# A minibinder against a Henriciella SRPBCC family protein

The binder covered the N-terminal strand of the target, an SRPBCC family protein from Henriciella, along with the short helical turn after it and one face of a helix near the C-terminus. All structures and binding changes described here were predicted by computer, not measured.

Target sequence: MTQHVIEDDFATLTAPTTLLIKRWLPGKRERVWDYLTDSDLRRKWLAAGDMAPTPGHKFTLTWRNDDLSPDAPAPEGKSGEHSLDSEIVTFDPPEKLEFRWGNGTVTFKLEQKGEKTLLTLTHTGIETRSGRVGISTGWHSHLDLLVSEVSGTERDAFWTKYEALNKIYEERVPA

Starting binder, 78 residues: SEKELEKEIEKEINKFTQKIIKEALEKKKKGEDLSTIKNYENKKIGLKLEPRVLGKFLIIRVPQKSGKRLLIIVDLDN

In silico complex, binder last:
Amino acid sequence: MTQHVIEDDFATLTAPTTLLIKRWLPGKRERVWDYLTDSDLRRKWLAAGDMAPTPGHKFTLTWRNDDLSPDAPAPEGKSGEHSLDSEIVTFDPPEKLEFRWGNGTVTFKLEQKGEKTLLTLTHTGIETRSGRVGISTGWHSHLDLLVSEVSGTERDAFWTKYEALNKIYEERVPA
Amino acid sequence: SEKELEKEIEKEINKFTQKIIKEALEKKKKGEDLSTIKNYENKKIGLKLEPRVLGKFLIIRVPQKSGKRLLIIVDLDN
């Protein structure tokens, strides 16, 4: 199986424990916003969980990554369901969604650039190197599915791409 | 023209990617060292394919001065 990756799609560190990753998406910010905030749309590429449009709202994100990769087995220890209890920090449609992730914060920013949307993801507070490798791999793999869902294009098998990207991020993430 | 050059580059990428994949699979079948797969370079059109192996994956790096870099990822166990 052959997959193509563009160098600009890789996550980078903008500070020792802060991850940055970007994607260009076709269409308006309002549509992309729905894929971030609607549980039924978000579960197609990331995780289910109802969000209220209120800072301080507590909610749970639930991943079932095996559902994203029906033709490829999960790596050891990655199969099954996992969840994150979170809290809305910023809910500013269609521009900014921010929620807690452990000791850190995940921020999505959407910028309208003509007929395309630039999505910028920032993830702070990733304290360990192994965490930065794993979270970079996860966001890269999930964001590739978001691009496919928004664009209406054929999806890569999640776990196959995840495995390849994990080995690449082991090399790219500083010691 | 720039469009004609881009089409020639794309054709060459596809052609030599297939050759590199075939060589990698043949070496793997024979139990040979995959690190011996050499780079491909066509200086006439400014193209370089830089294969390397990372676990079960063949990674072909395609550096481009236009600002975008392409990686071609092949699962050799597929």
């Amino acid at each position: 199986m052959t997959q193509h990756v563009i160098e600009d799609d890789f996550a980078t560190l903008t500070a020792p424990t802060t991850l940055l990753i970007k994607r260009w998406l076709p269409g308006k910010r309002e549509r992309v916003w729905d894929y971030l905030t609607d549980s039924d749309l978000r579960r197609k590429w990331l995780a289910a969980g109802d969000m209220a449009p209120t800072p301080g709202h507590k909610f749970t994100l639930t991943w079932r990554n095996d559902d994203l990769s029906p033709d490829a087995p999960a790596p050891e220890g990655k199969s099954g369901e996992h969840s994150l209890d979170s809290e809305i920090v910023t809910f500013d449609p269609p521009e900014k969604l921010e929620f807690r992730w452990g000791n850190g914060t995940v921020t999505f920013k959407l910028e309208q650039k003509g007929e395309k949307t630039l999505l910028t993801l920032t993830h702070t507070g990733i304290e360990t190197r192994s965490g930065r490798v794993g979270i970079s791999t996860g966001w890269h793999s999930h964001l590739d599915l978001l691009v496919s869902e928004v664009s209406g294009t054929e999806r890569d098998a999640f776990w196959t791409k995840y495995e390849a990207l994990n080995k690449i991020y082991e090399e790219r993430v500083p010691a | 023209s720039e469009k004609e050059l881009e089409k020639e580059i794309e054709k060459e990428i596809n052609k030599f990617t297939q050759k590199i994949i075939k060589e990698a699979l043949e070496k793997k079948k024979k139990g040979e060292d995959l690190s011996t797969i050499k780079n491909y370079e066509n200086k006439k059109i400014g193209l370089k394919l830089e294969p390397r192996v990372l676990g079960k994956f063949l990674i072909i790096r395609v550096p481009q001065k236009s600002g975008k870099r392409l990686l071609i990822i092949v699962d050799l166990d597929n």

The binder's fifth strand paired with the target's N-terminal strand through backbone hydrogen bonds, while its third and fourth strands and their connecting loop faced the C-terminal helix. Each variant was built on, and compared with, the best design so far, called the incumbent.

## The face of the C-terminal helix

The first variant changed binder phenylalanine 57 to tyrosine, at a fourth-strand position resting on target Glu163, Ala164 and Lys167. Predicted affinity held about level, and the incumbent stayed. Tyrosine kept Ala164 and Lys167 but left Glu163, suggesting that the hydroxyl was tolerated without adding much.

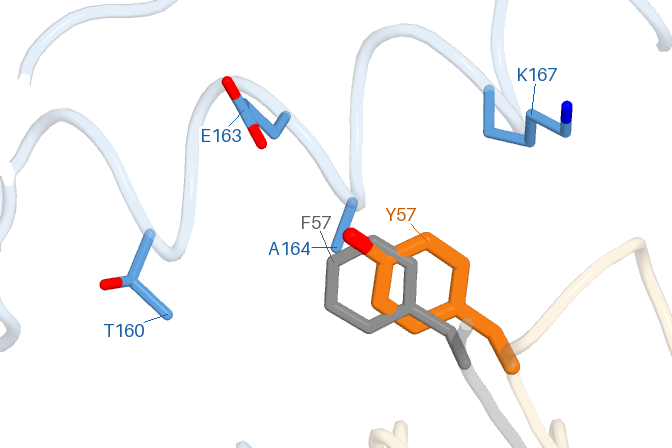
Phenylalanine 57 to tyrosine near target Glu163, Ala164 and Lys167, with the old side chain gray, the new one orange and target residues blue. These views use one predicted model apiece and draw its polar contacts as dashes; the text counts only contacts that most of the models share.

Phenylalanine 57 to tryptophan was then paired with valine 74 to alanine, a fifth-strand position that only grazed target Met1 and Thr2. Predicted affinity fell sharply, and no reliable complex emerged. The larger ring may have crowded the helix, or alanine may have weakened the binder's strand.

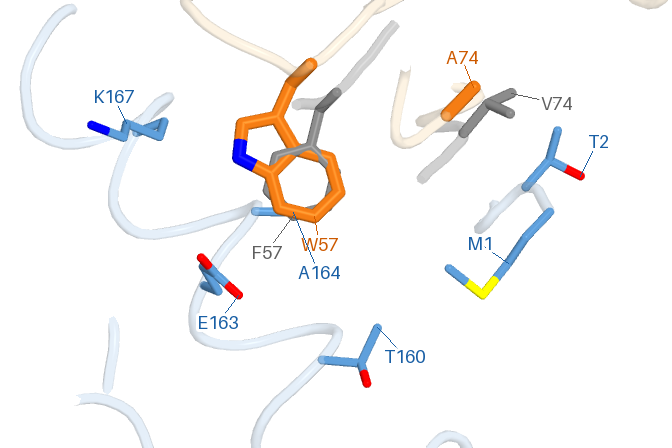
Phenylalanine 57 to tryptophan and valine 74 to alanine, with target Met1, Thr2, Glu163, Ala164 and Lys167.

In the binder's loop, glycine 55 to aspartate replaced a residue that hardly reached target Lys167. Predicted affinity rose, and this variant became the incumbent. Asp55 lay against Lys167 and formed a salt bridge with it, probably helping by supplying an opposite charge where glycine had no side chain.

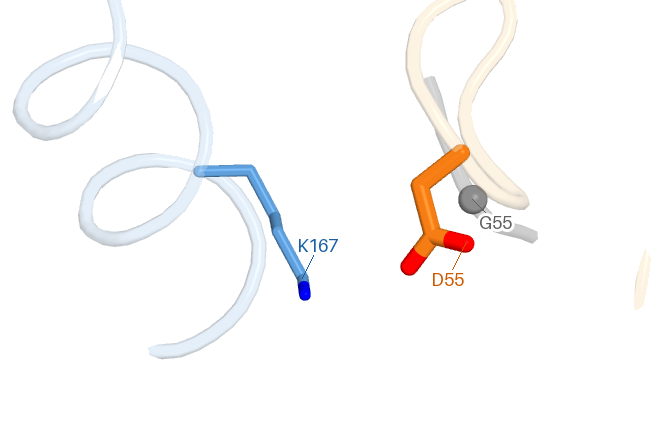
Glycine 55 to aspartate beside target Lys167.

Arginine 52 to glutamine altered a third-strand binder residue that formed a salt bridge with target Glu171. The calculation disfavored it. Glutamine made a hydrogen bond to Glu171 instead, and in this background the neutral contact apparently did not make up for the charge pair.

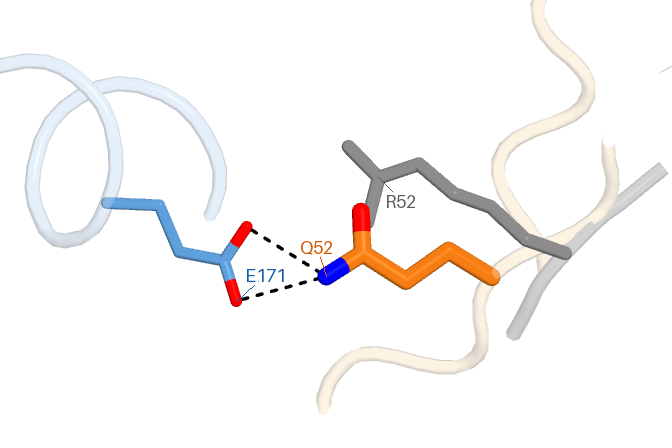
Arginine 52 to glutamine beside target Glu171.

## The strand pairing and its flanks

One variant combined lysine 11 to glutamate, in the binder's helix and without steady target contact, with leucine 71 to isoleucine. Leu71 made a backbone bond to target Val5 and leaned on Phe10. Predicted affinity fell. Isoleucine kept both contacts and also packed against Val5 and Glu7, while Glu11 stayed clear of the target, so the contacts did not explain the loss.

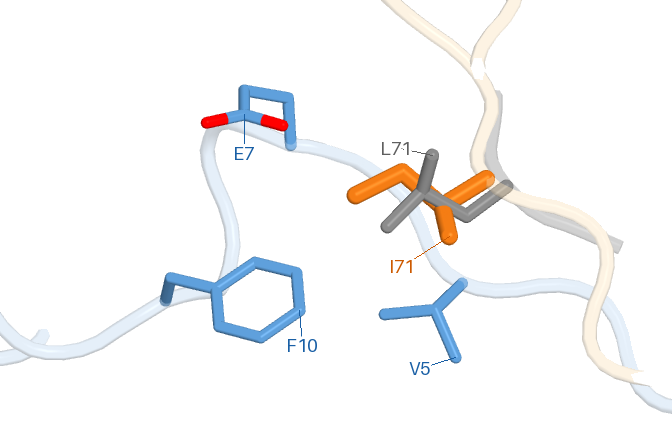
Leucine 71 to isoleucine among target Val5, Glu7 and Phe10.

Arginine 61 to threonine and lysine 68 to glutamate changed binder residues that just brushed target Glu7 and Asp8, respectively. The calculation favored the pair, and both entered the incumbent. Thr61 remained marginal, and binder Leu70 gained contact with target Ile6. However, Glu68 sat near the like charge of Asp8, as did binder Asp55 near target Glu163. A subtle improvement in strand packing may have outweighed these repulsions, but neither substitution could be credited alone.

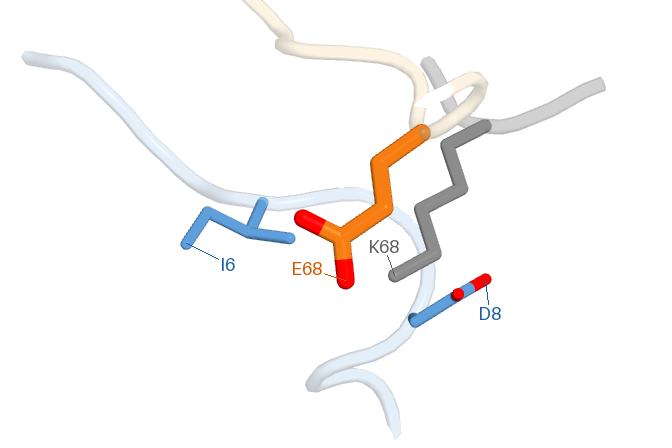
Lysine 68 to glutamate near target Ile6 and Asp8.

Next came arginine 52 to lysine, at the bridge to target Glu171, with leucine 71 to phenylalanine, where the leucine now touched target Glu7 and Phe10. Predicted affinity dropped steeply. Lysine preserved the bridge, and phenylalanine kept leucine's contacts while adding packing on Val5. Elsewhere, binder Phe57 lost target Lys167, binder Leu70 lost target Ile6, and binder Arg69 approached the like charge of target Arg172. The ring may have shifted the binder, although the lysine could also have contributed.

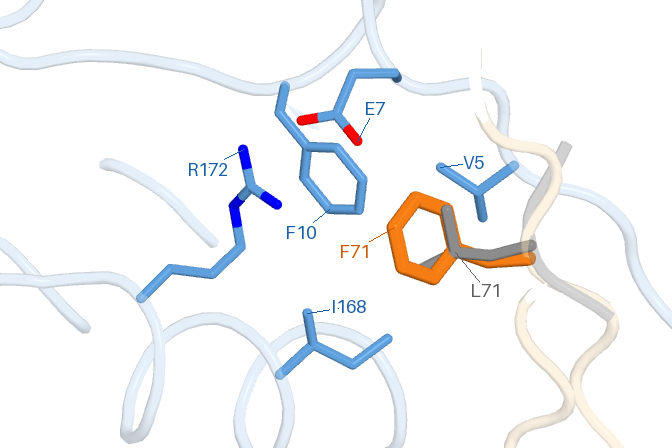
Leucine 71 to phenylalanine amid target Val5, Glu7, Phe10, Ile168 and Arg172.

Aspartate 55 to glycine, at the salt bridge with target Lys167, was tried with arginine 69 to lysine, where the binder packed on target Glu7 and bonded to its backbone. This variant was disfavored by the calculation. Lys69 retained both interactions, but Gly55 had no steady contact and binder Leu70 left target Ile6. Losing the bridge was the likelier cause, given the earlier gain from aspartate alone.

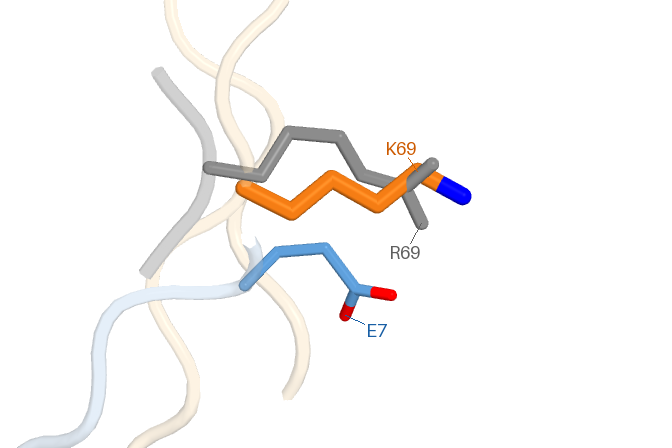
Arginine 69 to lysine beside target Glu7.

## The binder's third strand

Arginine 52 to tryptophan, again opposite target Glu171, was accompanied by leucine 54 to methionine. Binder Leu54 had nestled against target Lys167, Ile168 and Glu171. The calculation strongly disfavored the variant and could not place it with confidence. A bulky ring beside the glutamate, or a more flexible chain in place of leucine, might have spoiled the fit.

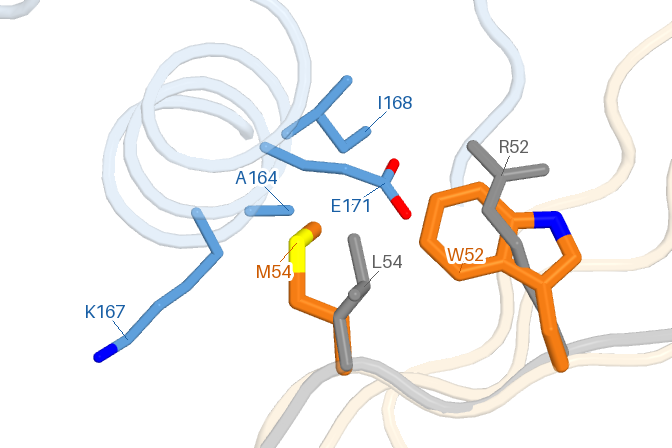
Arginine 52 to tryptophan and leucine 54 to methionine, overlaid on the earlier design's pose with target Ala164, Lys167, Ile168 and Glu171.

## Along the binder's fifth strand

Isoleucine 72 to tyrosine and isoleucine 73 to threonine changed the middle of the paired strand. Ile72 had rested on target His4, while Ile73 bonded to the backbone of Gln3 and packed against Gln3, Val5, Ala164 and Ile168. Predicted affinity fell a long way, leaving the binding mode uncertain. Threonine plausibly put a polar group into the hydrophobic junction of the target's strand and helix, though tyrosine's bulk was not ruled out.

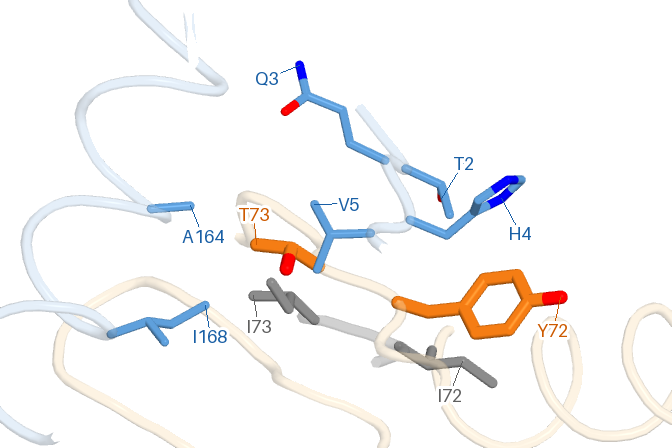
Isoleucine 72 to tyrosine and isoleucine 73 to threonine, with target Gln3, His4, Val5, Ala164 and Ile168.

Valine 74 to serine and asparagine 78 to phenylalanine affected binder residues with only glancing contacts, the former with target Met1 and Thr2, the latter with Met1. The calculation heavily disfavored them and gave no dependable pose. Such slight contacts explained little, but valine suits a strand better than serine and may have supported the binder's fold.

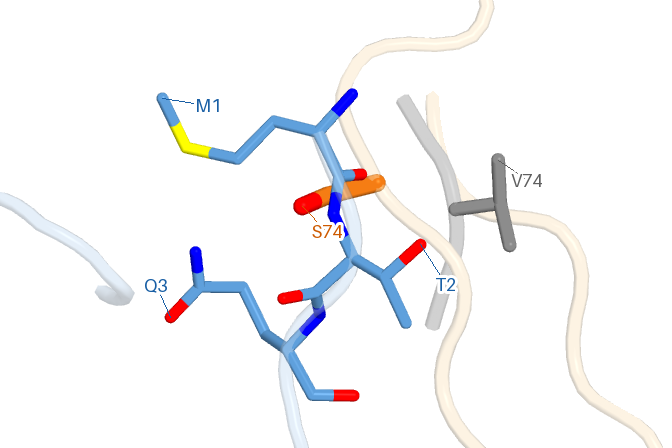
Valine 74 to serine, overlaid on the earlier design's pose beside target Met1, Thr2 and Gln3.

Leucine 70 to histidine came with leucine 71 to glycine. Binder Leu70 had covered target His4 and Ile6, and Leu71 had paired with Val5 while touching Glu7 and Phe10. A large fall in predicted affinity followed, with no trustworthy complex. The pair removed hydrophobic surface from both faces of the strand, and glycine probably loosened its backbone too.

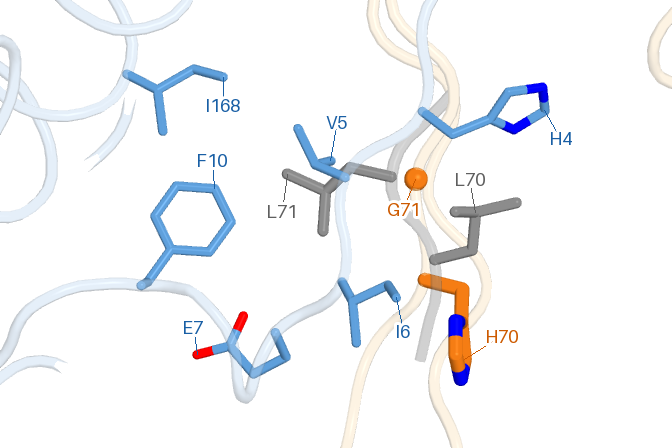
Leucine 70 to histidine and leucine 71 to glycine, with target His4, Val5, Ile6, Glu7 and Phe10.

## Contacts around the C-terminal helix and N-terminus

Lysine 29 to glutamate, in the binder's helix with no steady target contact, was combined with arginine 52 to glutamine, at the salt bridge to target Glu171. Predicted affinity rose, and both substitutions joined the incumbent. Glu29 stayed off the target, Gln52 scarcely touched Glu171, and binder Ile73 lost target Ile168, so the contacts offered no explanation. Glutamine alone had been disfavored earlier. The difference could have come from Glu29 or from the intervening changes at positions 61 and 68.

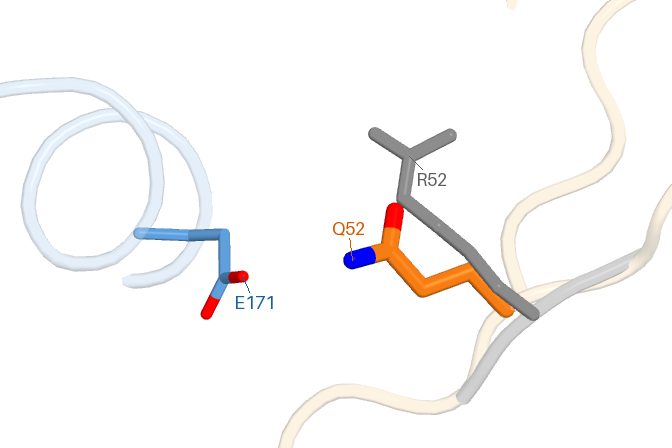
Arginine 52 to glutamine near target Glu171.

Phenylalanine 57 to tyrosine, facing target Glu163, Ala164 and Lys167, was retried with aspartate 75 to asparagine, whose position made a backbone bond to target Met1. Predicted affinity plunged, and the pose became unreliable. Tyrosine alone had been neutral in the starting design, which pointed to Asn75 or the changed background. The lost negative charge may have mattered, since asparagine could make the same backbone bond.

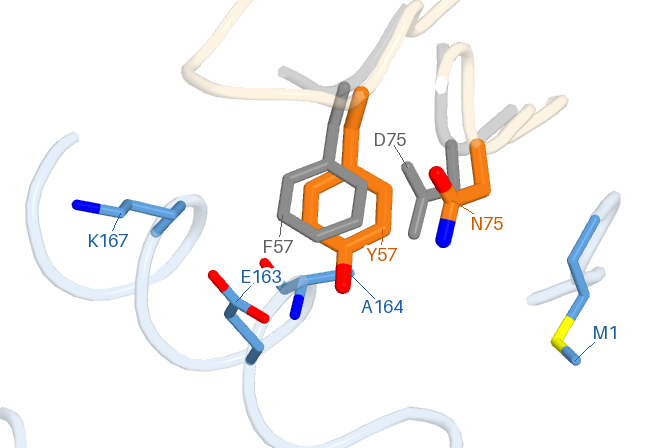
Phenylalanine 57 to tyrosine and aspartate 75 to asparagine, overlaid on the earlier design's pose with target Met1, Glu163, Ala164 and Lys167.

Isoleucine 73 to tyrosine was paired with valine 74 to lysine. Ile73 had contacted target Gln3, Val5 and Ala164, while Val74 skimmed Met1 and Thr2. The variant was strongly disfavored by the calculation, which found no convincing placement. Tyrosine may have been too large for the junction, and lysine may have supported the strand less well than valine.

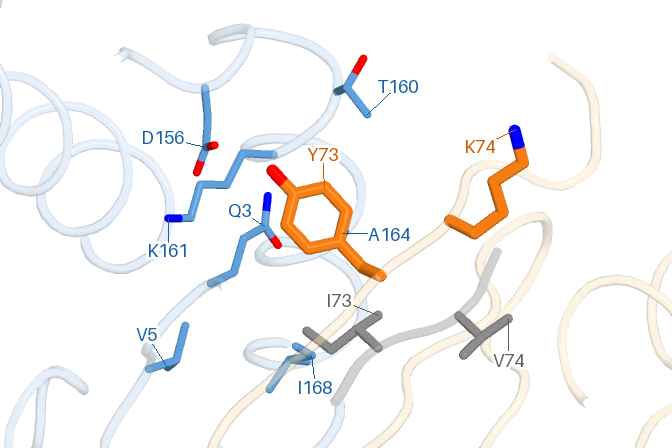
Isoleucine 73 to tyrosine and valine 74 to lysine, with target Gln3, Val5, Ala164 and Ile168.

## What the target favored

The best design carried lysine 29 to glutamate, arginine 52 to glutamine, glycine 55 to aspartate, arginine 61 to threonine and lysine 68 to glutamate. Its predicted affinity was far above that of the start, and its interface was modelled with confidence.

Final binder: SEKELEKEIEKEINKFTQKIIKEALEKKEKGEDLSTIKNYENKKIGLKLEPQVLDKFLIITVPQKSGERLLIIVDLDN

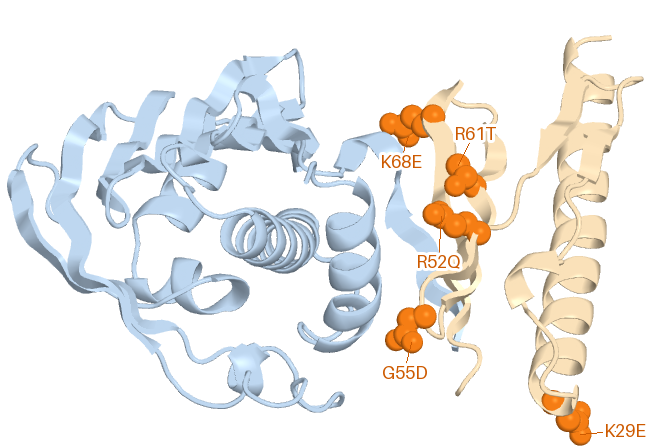
The final complex, with the target pale blue, the binder pale orange and side chains differing from the start as orange spheres.

The predictions favored a binder strand paired with the backbone of target Met1, Gln3, Val5 and Glu7, carrying medium-sized aliphatic side chains: Leu70 and Ile72 over target His4, Leu71 toward Phe10, and Ile73 between Val5 and Ala164. Against the target's C-terminal helix, they favored keeping binder Leu54 and a ring such as phenylalanine at position 57. Binder Asp55, opposite target Lys167, gave the only isolated gain, and binder Lys56 bridged to target Glu163 in both the starting and final designs. The bridge from position 52 to target Glu171 was dispensable in the final background.

The calculation disfavored variants that put bulky rings, polar residues or glycine into binder positions 70 to 73, replaced Val74 or Asp75, or introduced tryptophan at 52 or 57. All of these involved paired substitutions, so they marked combinations to avoid more firmly than individual residues.